# Nanobody variants against a HicB-like antitoxin

The target is the HicB-like antitoxin of toxin-antitoxin system domain-containing protein.

Target sequence: MLDTNKREFYVVIERDEDGYYVGEVPQLKACYSQGETIDELMSNIKEVIELCLEEETNVNLPGFVGIQKVVI

Starting nanobody, numbered sequentially rather than by an antibody scheme: QVQLVESGGGLVQAGGSLRLSCAASESISSIYSMGWFRQAPGPEREFVATITLTNDRTYYRNSVKGRFTISRDNAKNTVYLQMNNMKPEDTAVYYCAAQFASSLRRAGDADYWGQGTQVTVSS

In silico complex, binder last:
């Protein structure tokens, strides 16, 4: 039985050449947004996530395992 | 399928102003973000400005901040780019773009493109 009380998404954040924070959600297809601050980005990306979850291309998603850091 | 039609391009003297329009074939209330990109001679379209249509938040390329303003009119299904204090380096083909579910920041993000309108700034 799936845990229906939680939906958790990761946002991968970078800062672009114009100084905006840009975020992408690796668990969803074509789910990204931006903000002038990380707080603004997080507000915007929540809205985008909800829209992406309404699209059929994101209904049956592959299992997301996680994000792993590698140090060189 | 959304069709985007740009208008308002043309020739302007440095320091002058132009206003671009992008009319959508459908209500823009179903579109998450719209924006403008431009292409000077060269292979890549560069980001100019975008507006998030759910909350009217706007984002600009640094070189146009304070000179360009993006806005929308839902009743006309249209997004505008007001370009003031124009410079020769603003010369390009300007493209309107739309994205249904995510923001527009890079050219590869767009779901739909307009045909482009030429803007030429003479010195």
């Amino acid at each position: 039985m799936l845990d229906t009380n939680k939906r958790e998404f990761y946002v991968v954040i970078e800062r672009d050449e114009d100084g905006y924070y840009v975020g992408e959600v690796p668990q969803l297809k074509a789910c990204y947004s931006q903000g002038e601050t990380i707080d603004e980005l997080m507000s915007n990306i929540k809205e985008v996530i909800e829209l992406c979850l309404e699209e059929e291309t994101n209904v049956n998603l592959p299992g997301f395992v996680g994000i792993q850091k590698v140090v060189i | 399928q959304v069709q985007l039609v740009e208008s308002g391009g043309g020739l302007v003297q440095a320091g002058g102003s132009l206003r671009l329009s992008c009319a959508a074939s459908e209500s823009i209330s179903s579109i998450y973000s719209m924006g403008w990109f431009r292409q000077a001679p060269g292979p890549e379209r560069e980001f100019v400005a975008t507006i998030t249509l759910t909350n009217d938040r706007t984002y600009y390329r640094n070189s146009v901040k304070g000179r360009f303003t993006i806005s929308r009119d839902n009743a006309k299904n249209t997004v505008y780019l007001q370009m003031n204090n124009m410079k020769p380096e603003d010369t390009a083909v300007y493209y309107c773009a739309a994205q249904f579910a995510s923001s527009l920041r890079r050219a590869g993000d767009a779901d739909y493109w307009g045909q482009g309108t030429q803007v030429t700034v003479s010195s």

All structures and binding effects described here are computed, not measured.

## Ile31→Phe

The starting nanobody is the template, the design against which a variant is compared. Its Ile31, in CDR1, has no persistent contact with the target. With phenylalanine here, predicted binding is essentially unchanged. The ring finds no partner either, and the template stays.

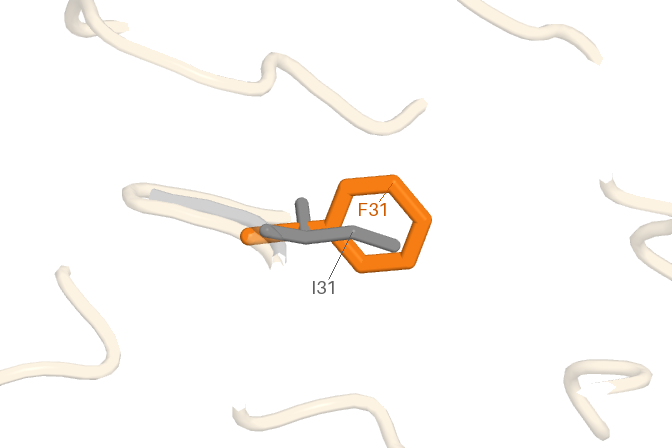
Ile31→Phe, with the old side chain gray and the new one orange; target residues, blue in these close-ups, are too distant to appear. Here and below, any dashes link polar atoms that lie close in one sampled model; only those that persist from model to model count as bonds in the text.

## Ser103→Pro

Ser103, in CDR3, pairs its backbone with that of target Tyr32, lies against Ser33 and hydrogen-bonds to Gln34. The variant is predicted to bind worse, and no reliable pose emerges. Proline has neither a backbone NH nor a hydroxyl, and in this version of the loop nothing seems to compensate.

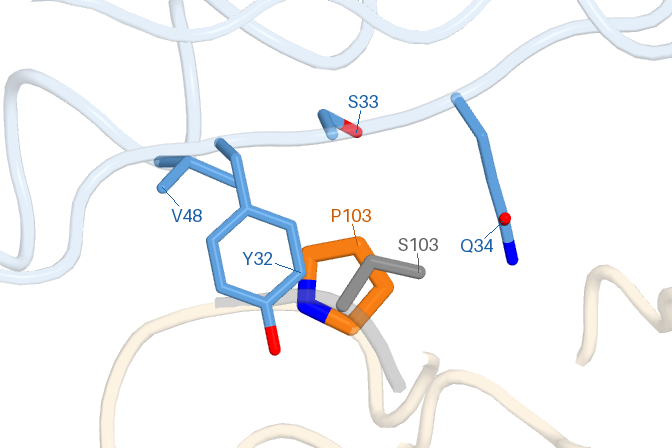
Ser103→Pro beside target Tyr32, Ser33, Gln34 and Val48.

## Tyr32→Gln/Tyr59→Lys

The binder's Tyr32, in CDR1, hydrogen-bonds to target Glu47 and rests on helix residues Glu47, Val48 and Leu51. Tyr59, in CDR2, covers target Tyr20, Gln34 and Gly35 and hydrogen-bonds to Glu40 and Asn44.

Predicted binding is greatly reduced, leaving the pose uncertain. Flexible polar chains probably cannot replace a tyrosine's flat packing surface, though the loss cannot be divided between the two sites.

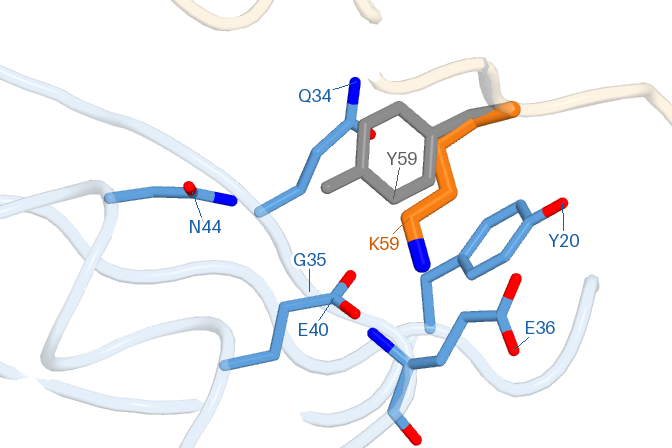
Tyr59→Lys laid onto the template's pose, near target Tyr20, Gln34, Glu40 and Asn44.

## Ser102→Pro

Ser102, in CDR3, hydrogen-bonds to the backbone of target Ala30 and Tyr32 and packs against the latter. With proline, the nanobody is predicted to bind worse and has no dependable placement. The rigid ring may crowd the target backbone or bend the loop unfavorably.

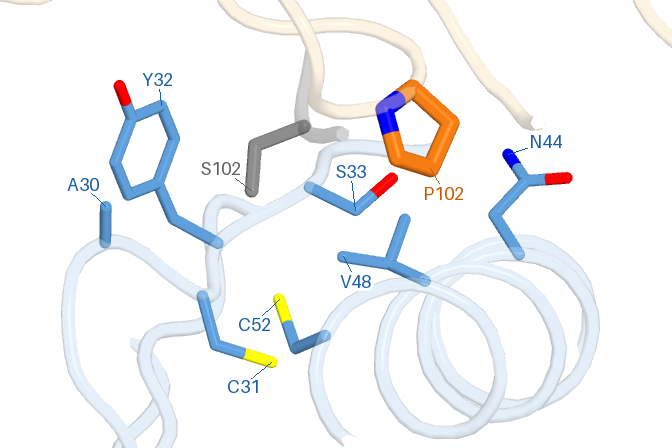
Ser102→Pro laid onto the template's pose, near target Ala30, Tyr32 and Val48.

## Tyr59→Leu/Ser103→Asn/Arg105→Glu

Tyr59 spans the target's strands and helix, Ser103 bonds to target Tyr32 and Gln34, and Arg105 in CDR3 forms salt bridges with target Asp16 and Asp18. This variant is predicted to bind much worse, with no trustworthy pose. Glutamate facing aspartates should be repelled, and leucine cannot make the tyrosine's side-chain hydrogen bonds, but no replacement is isolated.

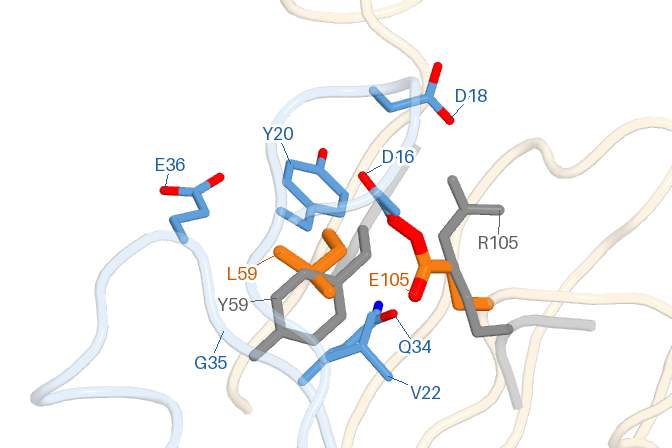
Tyr59→Leu and Arg105→Glu near target Asp16, Asp18, Tyr20 and Gln34.

## Thr52→Leu/Leu104→Thr

Thr52, in CDR2, has no lasting target contact, and Leu104, in CDR3, only grazes target Gln34. Predicted binding is greatly improved, and this variant becomes the template.

Leu52 packs against target Asn44, while Thr104 makes no regular contact. Binder Arg57 gains a hydrogen bond to target Ser43, binder Tyr32 gains one to Ser33, and Tyr59 now lies against Glu40. Binder Tyr32 and Thr54 lose their packing on Glu47. Leucine plausibly fills a gap beside the helix, although the replacement at 104 may also contribute.

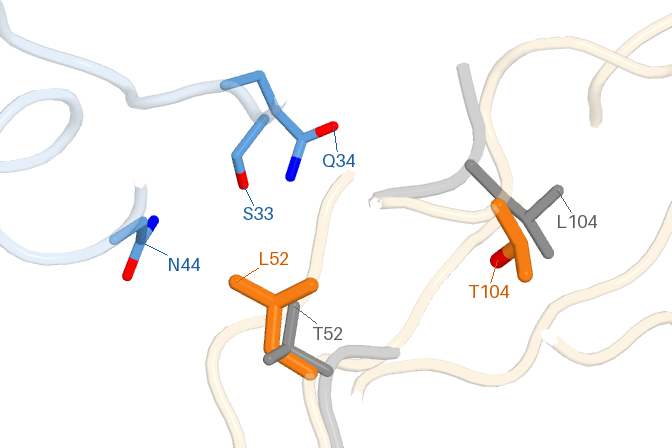
Thr52→Leu and Leu104→Thr with target Ser33, Gln34 and Asn44.

## Leu52→Ile

The binder's Leu52, resting on target Asn44, is exchanged for its isomer. Predicted binding is sharply reduced. Isoleucine still reaches Asn44, and the only loss is the packing of binder Ser102 on target Tyr32, so the contacts hardly explain so large an effect. Branching closer to the backbone may fit this space poorly.

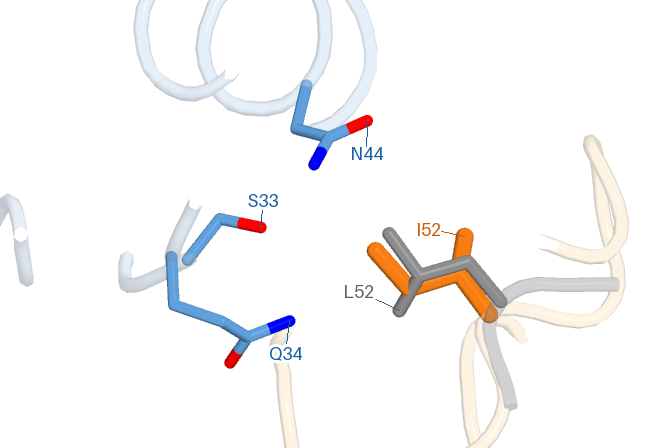
Leu52→Ile beside target Ser33, Gln34 and Asn44.

## Gln99→Arg/Phe100→Tyr/Thr104→Pro

In CDR3, Gln99 hydrogen-bonds to target Tyr32, Phe100 brushes target Leu51, and Thr104 has no regular partner. Together the replacements reduce predicted binding.

Arg99 only skims target Ala30 and Tyr32, and Tyr100 and Pro104 hold no contact. Binder Arg61 gains a salt bridge to target Glu17, but Arg106 loses its bridge to Glu24 and its packing on target Tyr32, and Ser102 loses its bond to that tyrosine's backbone. The loop seems to have shifted, though which replacement moves it is unclear.

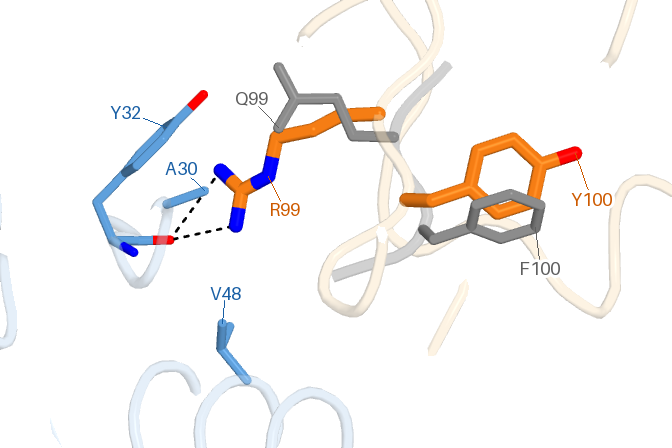
Gln99→Arg and Phe100→Tyr near target Ala30, Tyr32 and Val48.

## Tyr32→Lys/Ser102→Tyr/Asp109→Glu

Binder Tyr32 now bonds to target Ser33 and packs on Val48 and Leu51. Ser102 and Asp109, both in CDR3, hydrogen-bond to and lie against target Tyr32, with Ser102 also bonding to Ala30. The variant is predicted to bind far worse, and its pose is unresolved. Removing a ring from the hydrophobic helix face and forcing one in near the target backbone could each be costly.

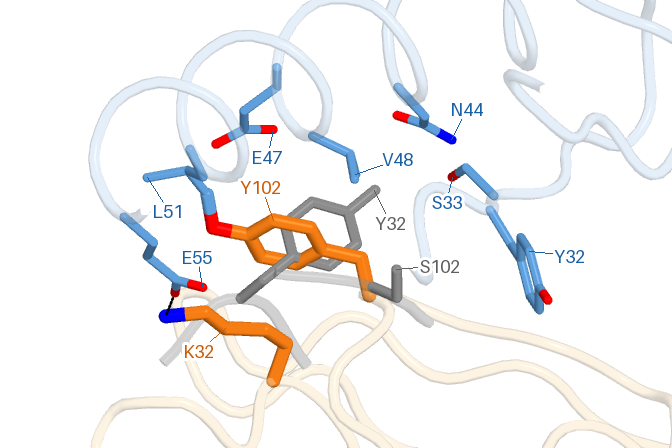
Ser102→Tyr and Tyr32→Lys among target Tyr32, Ser33, Val48 and Leu51.

## Ser102→Gly/Ser103→Pro/Ala110→Val

The two serines hydrogen-bond to the target at Ala30, Tyr32 and Gln34, while Ala110, later in CDR3, has no stable contact. Predicted binding is improved, and the variant takes over as the template.

Gly102 lightly touches target Val48, Pro103 packs on target Tyr32 and Gln34, and Val110 remains without a partner. Binder Tyr32 trades its bond to Ser33 for bonding and packing with Glu47, and Arg106 gains a backbone hydrogen bond to target Tyr32.

Proline at 103 reduced predicted binding when tried alone, so context matters. A neighboring glycine may give the backbone freedom to seat the ring, though the template has also changed at 52 and 104, and Val110 is not tested separately.

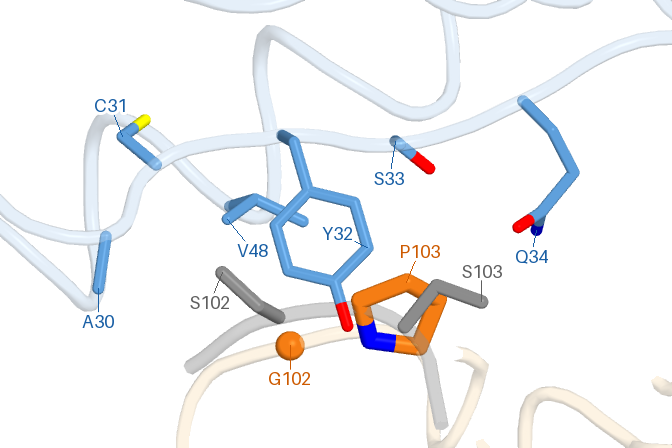
Ser103→Pro and Ser102→Gly beside target Ala30, Tyr32, Gln34 and Val48.

## Arg57→Lys/Gly102→Tyr/Arg105→Tyr

Arg57, in CDR2, lies along target Glu40 and hydrogen-bonds to Ser43 and Asn44. Gly102 sits near target Val48, and Arg105 pairs with Asp16 and Asp18 while touching target Tyr32. A large reduction in predicted binding follows, with no credible pose. Lysine has less scope for hydrogen bonding than arginine, Tyr105 lacks the charge, and Tyr102 may be too bulky; any of these could be responsible.

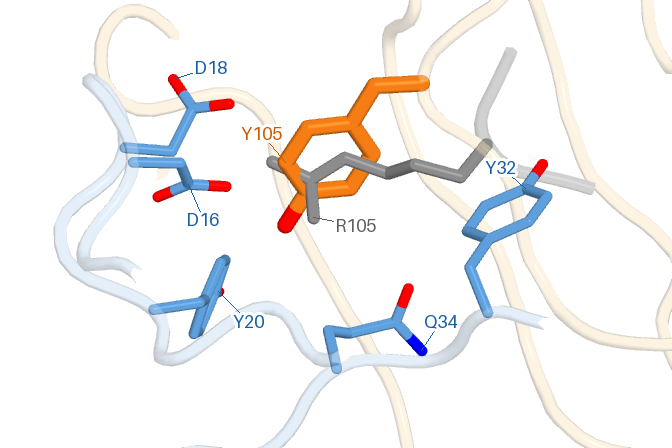
Arg105→Tyr laid onto the template's pose, near target Asp16, Asp18 and Tyr32.

## Ala101→Asp/Gly102→Asn/Arg106→Lys

In CDR3, Ala101 packs on target Leu51 and Gly102 grazes Val48. Arg106 forms a salt bridge with target Glu24, and both bonds to and lies against target Tyr32. The nanobody is predicted to bind much worse and cannot be placed reliably. One likely cost is a carboxylate set against Leu51 and near target Glu55, though the other replacements may add to it.

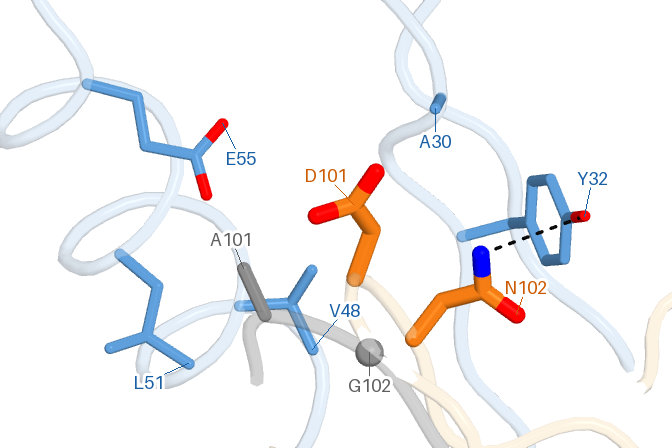
Ala101→Asp and Gly102→Asn near target Val48, Leu51 and Glu55.

## Pro103→Tyr

The binder's Pro103 sits against target Tyr32 and Gln34. Tyrosine here reduces predicted binding. Its ring packs on target Val22 and Tyr32, and binder Arg105 gains a salt bridge to Glu17. However, binder Tyr32 lets go of Glu47, and Ala101 leaves Leu51. The larger residue appears to gain contact on the strands at the expense of the helix.

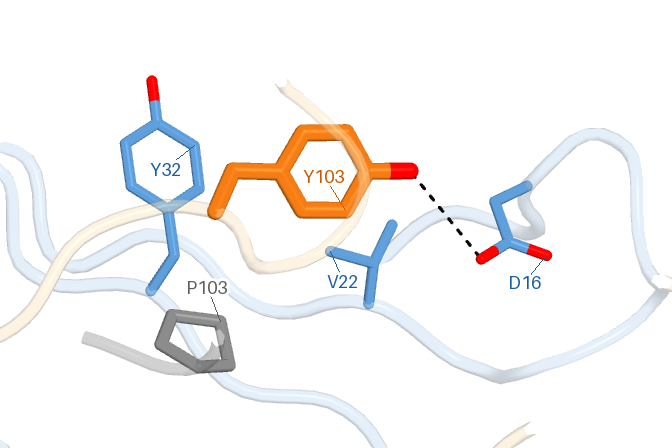
Pro103→Tyr, with the template laid onto the variant's pose, near target Asp16, Val22 and Tyr32.

## Leu52→Ser/Pro103→Ser/Arg105→Leu

Leu52 packs on target Asn44, Pro103 on target Tyr32 and Gln34, and Arg105 bridges to Asp16 and Asp18. This combination is predicted to bind worse.

Ser52 has no steady partner, Ser103 recovers its original hydrogen bonds, and Leu105 rests on target Tyr20 and Gln34. Binder Arg61, Asn62 and Asp109 gain polar contacts, but Asn55, Arg57 and Tyr59 lose contacts with target Asn44, Ser43 and Glu40, respectively. A looser hold on the helix and the missing aspartate salt bridges probably outweigh the gains.

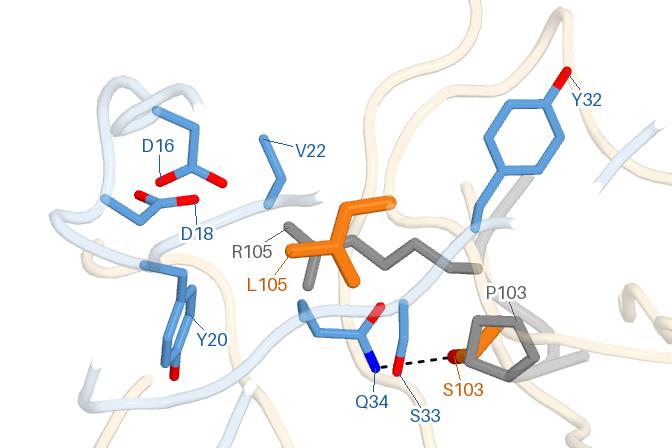
Arg105→Leu and Pro103→Ser near target Asp16, Asp18, Tyr20, Tyr32 and Gln34.

## Leu52→Ala

Here only binder Leu52, which contacts target Asn44, is shortened. Predicted binding is greatly reduced. Alanine no longer reaches the target, and Arg105 takes the place of Pro103 against target Gln34. Together with the isoleucine variant, this suggests that both the length and the shape of leucine matter.

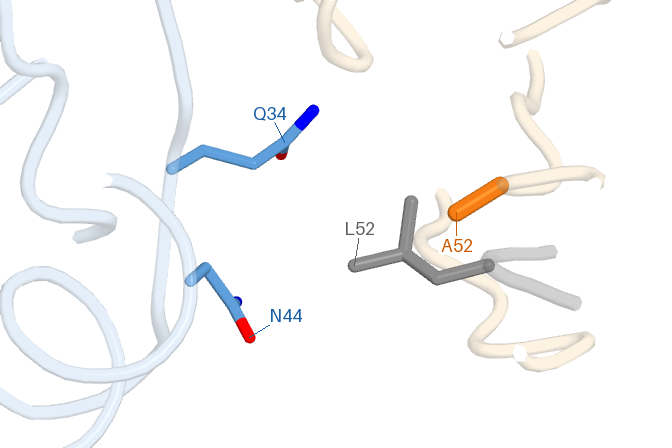
Leu52→Ala beside target Gln34 and Asn44.

## Gly102→Met/Pro103→Met

Gly102 just reaches target Val48, and Pro103 lies on target Tyr32 and Gln34. With two methionines, the variant is predicted to bind far worse, and no well-defined pose is found. Long side chains probably crowd this turn, which also loses the backbone preferences of glycine and proline.

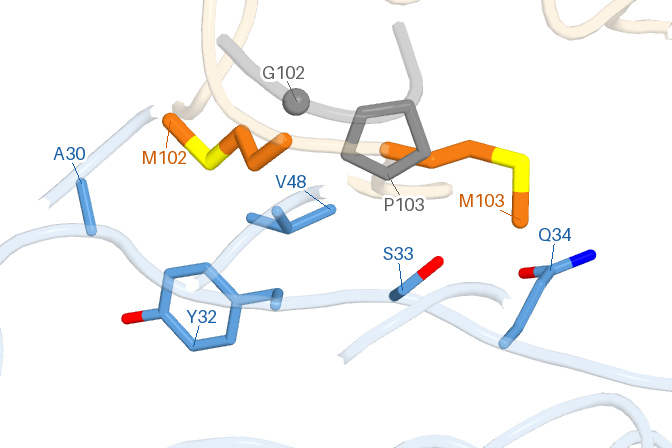
Pro103→Met and Gly102→Met among target Tyr32, Gln34 and Val48.

## Ile31→Arg/Ala101→Val/Gly108→Glu

Of these binder residues, only Ala101 has a steady contact, with target Leu51; Ile31 and CDR3's Gly108 have none. Predicted binding is strongly reduced, and the pose becomes doubtful. Valine may be too wide against the helix, but the new charges, or the loss of a flexible glycine, could also be the cause.

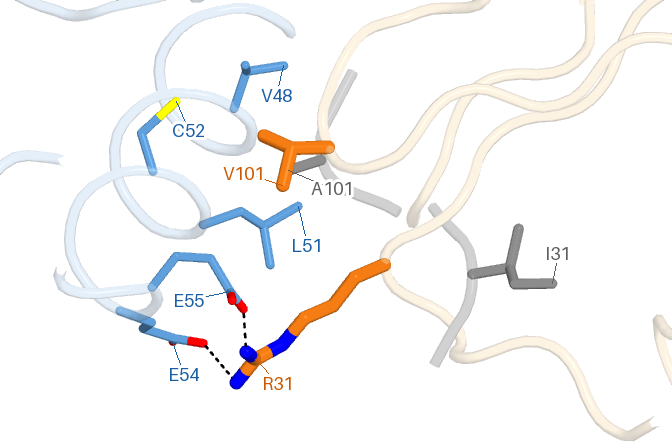
Ala101→Val and Ile31→Arg near target Leu51, Glu54 and Glu55.

## Tyr32→Phe/Tyr59→Gln/Asp109→Gln

Binder Tyr32 engages target Glu47, Val48 and Leu51. Tyr59 packs on target Tyr20, Gln34, Gly35 and Glu40 and bonds to Glu40 and Asn44, while Asp109 rests on target Tyr32. The variant is predicted to bind much worse, without a convincing pose. Phe32 lacks the hydroxyl, Gln59 the ring and Gln109 the charge, and their separate costs are unknown.

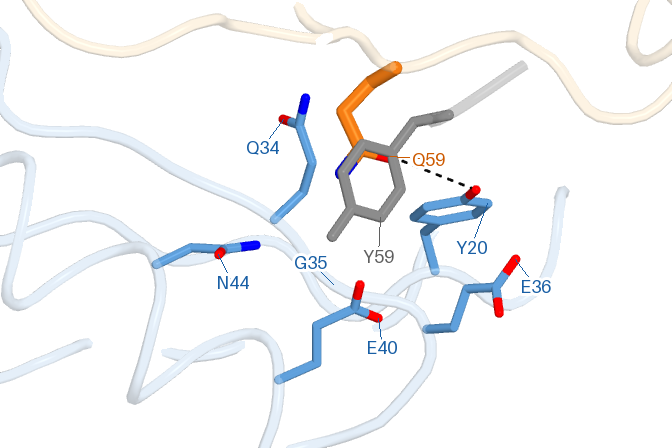
Tyr59→Gln near target Tyr20, Gln34, Glu40 and Asn44.

## Gln99→Arg

In the current template, binder Gln99 makes only glancing contact with target Tyr32. Arginine improves predicted binding, and this variant becomes the template.

Arg99 hydrogen-bonds to target Tyr32 and the backbone of Ala30, probably thanks to its longer reach. Binder Arg57 gains a salt bridge with Glu40, and Asp109 a hydrogen bond to target Tyr32. Tyr59 no longer packs on Glu40, and Arg105's packing and Arg106's backbone bond with target Tyr32 are lost. The earlier Arg99 variant may have been held back by its companion replacements or its different template.

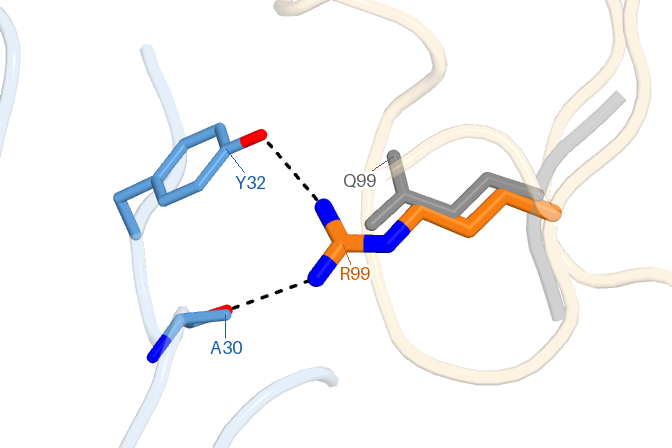
Gln99→Arg beside target Ala30 and Tyr32.

## The resulting design and the target's preferences

The best design carries Thr52→Leu/Gln99→Arg/Ser102→Gly/Ser103→Pro/Leu104→Thr/Ala110→Val. It is predicted to bind far better than the starting nanobody, with a confidently modelled interface.

Its sequence: QVQLVESGGGLVQAGGSLRLSCAASESISSIYSMGWFRQAPGPEREFVATILLTNDRTYYRNSVKGRFTISRDNAKNTVYLQMNNMKPEDTAVYYCAARFAGPTRRAGDVDYWGQGTQVTVSS

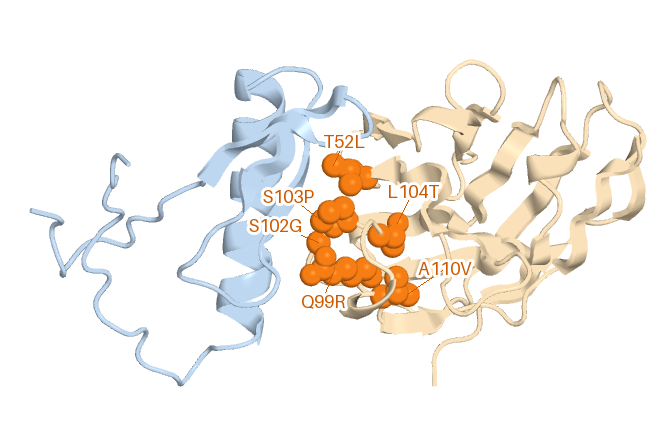
The whole final complex, with the target pale blue, the binder pale orange and side chains that differ from the start as orange spheres.

Along the target helix, the predictions favor leucine at binder position 52 against Asn44, tyrosine at 32 against Glu47, Val48 and Leu51, and a small alanine at 101 against Leu51 and Glu55. Binder Tyr59 links this helix to the strands, and Thr54, Asn55 and Arg57 add polar contacts.

Around the target's Tyr32, they favor arginine at binder position 99 and a compact Gly102–Pro103 turn, supported by Asp109. The target's acidic residues suit arginines: binder Arg105 faces Asp16 and Asp18, Arg106 faces Glu24, and Arg57 faces Glu40. Framework residues Tyr60, Asn62 and Lys65 complete the interface at target Asp18 and Tyr20.

Single replacements argue against isoleucine or alanine at binder position 52, proline at 102, tyrosine at 103, and proline at 103 in the starting design. Evidence from combined replacements is less specific, but it disfavors removing Tyr32 or Tyr59, enlarging residues 101 and 102, or giving up the positive charge at 105.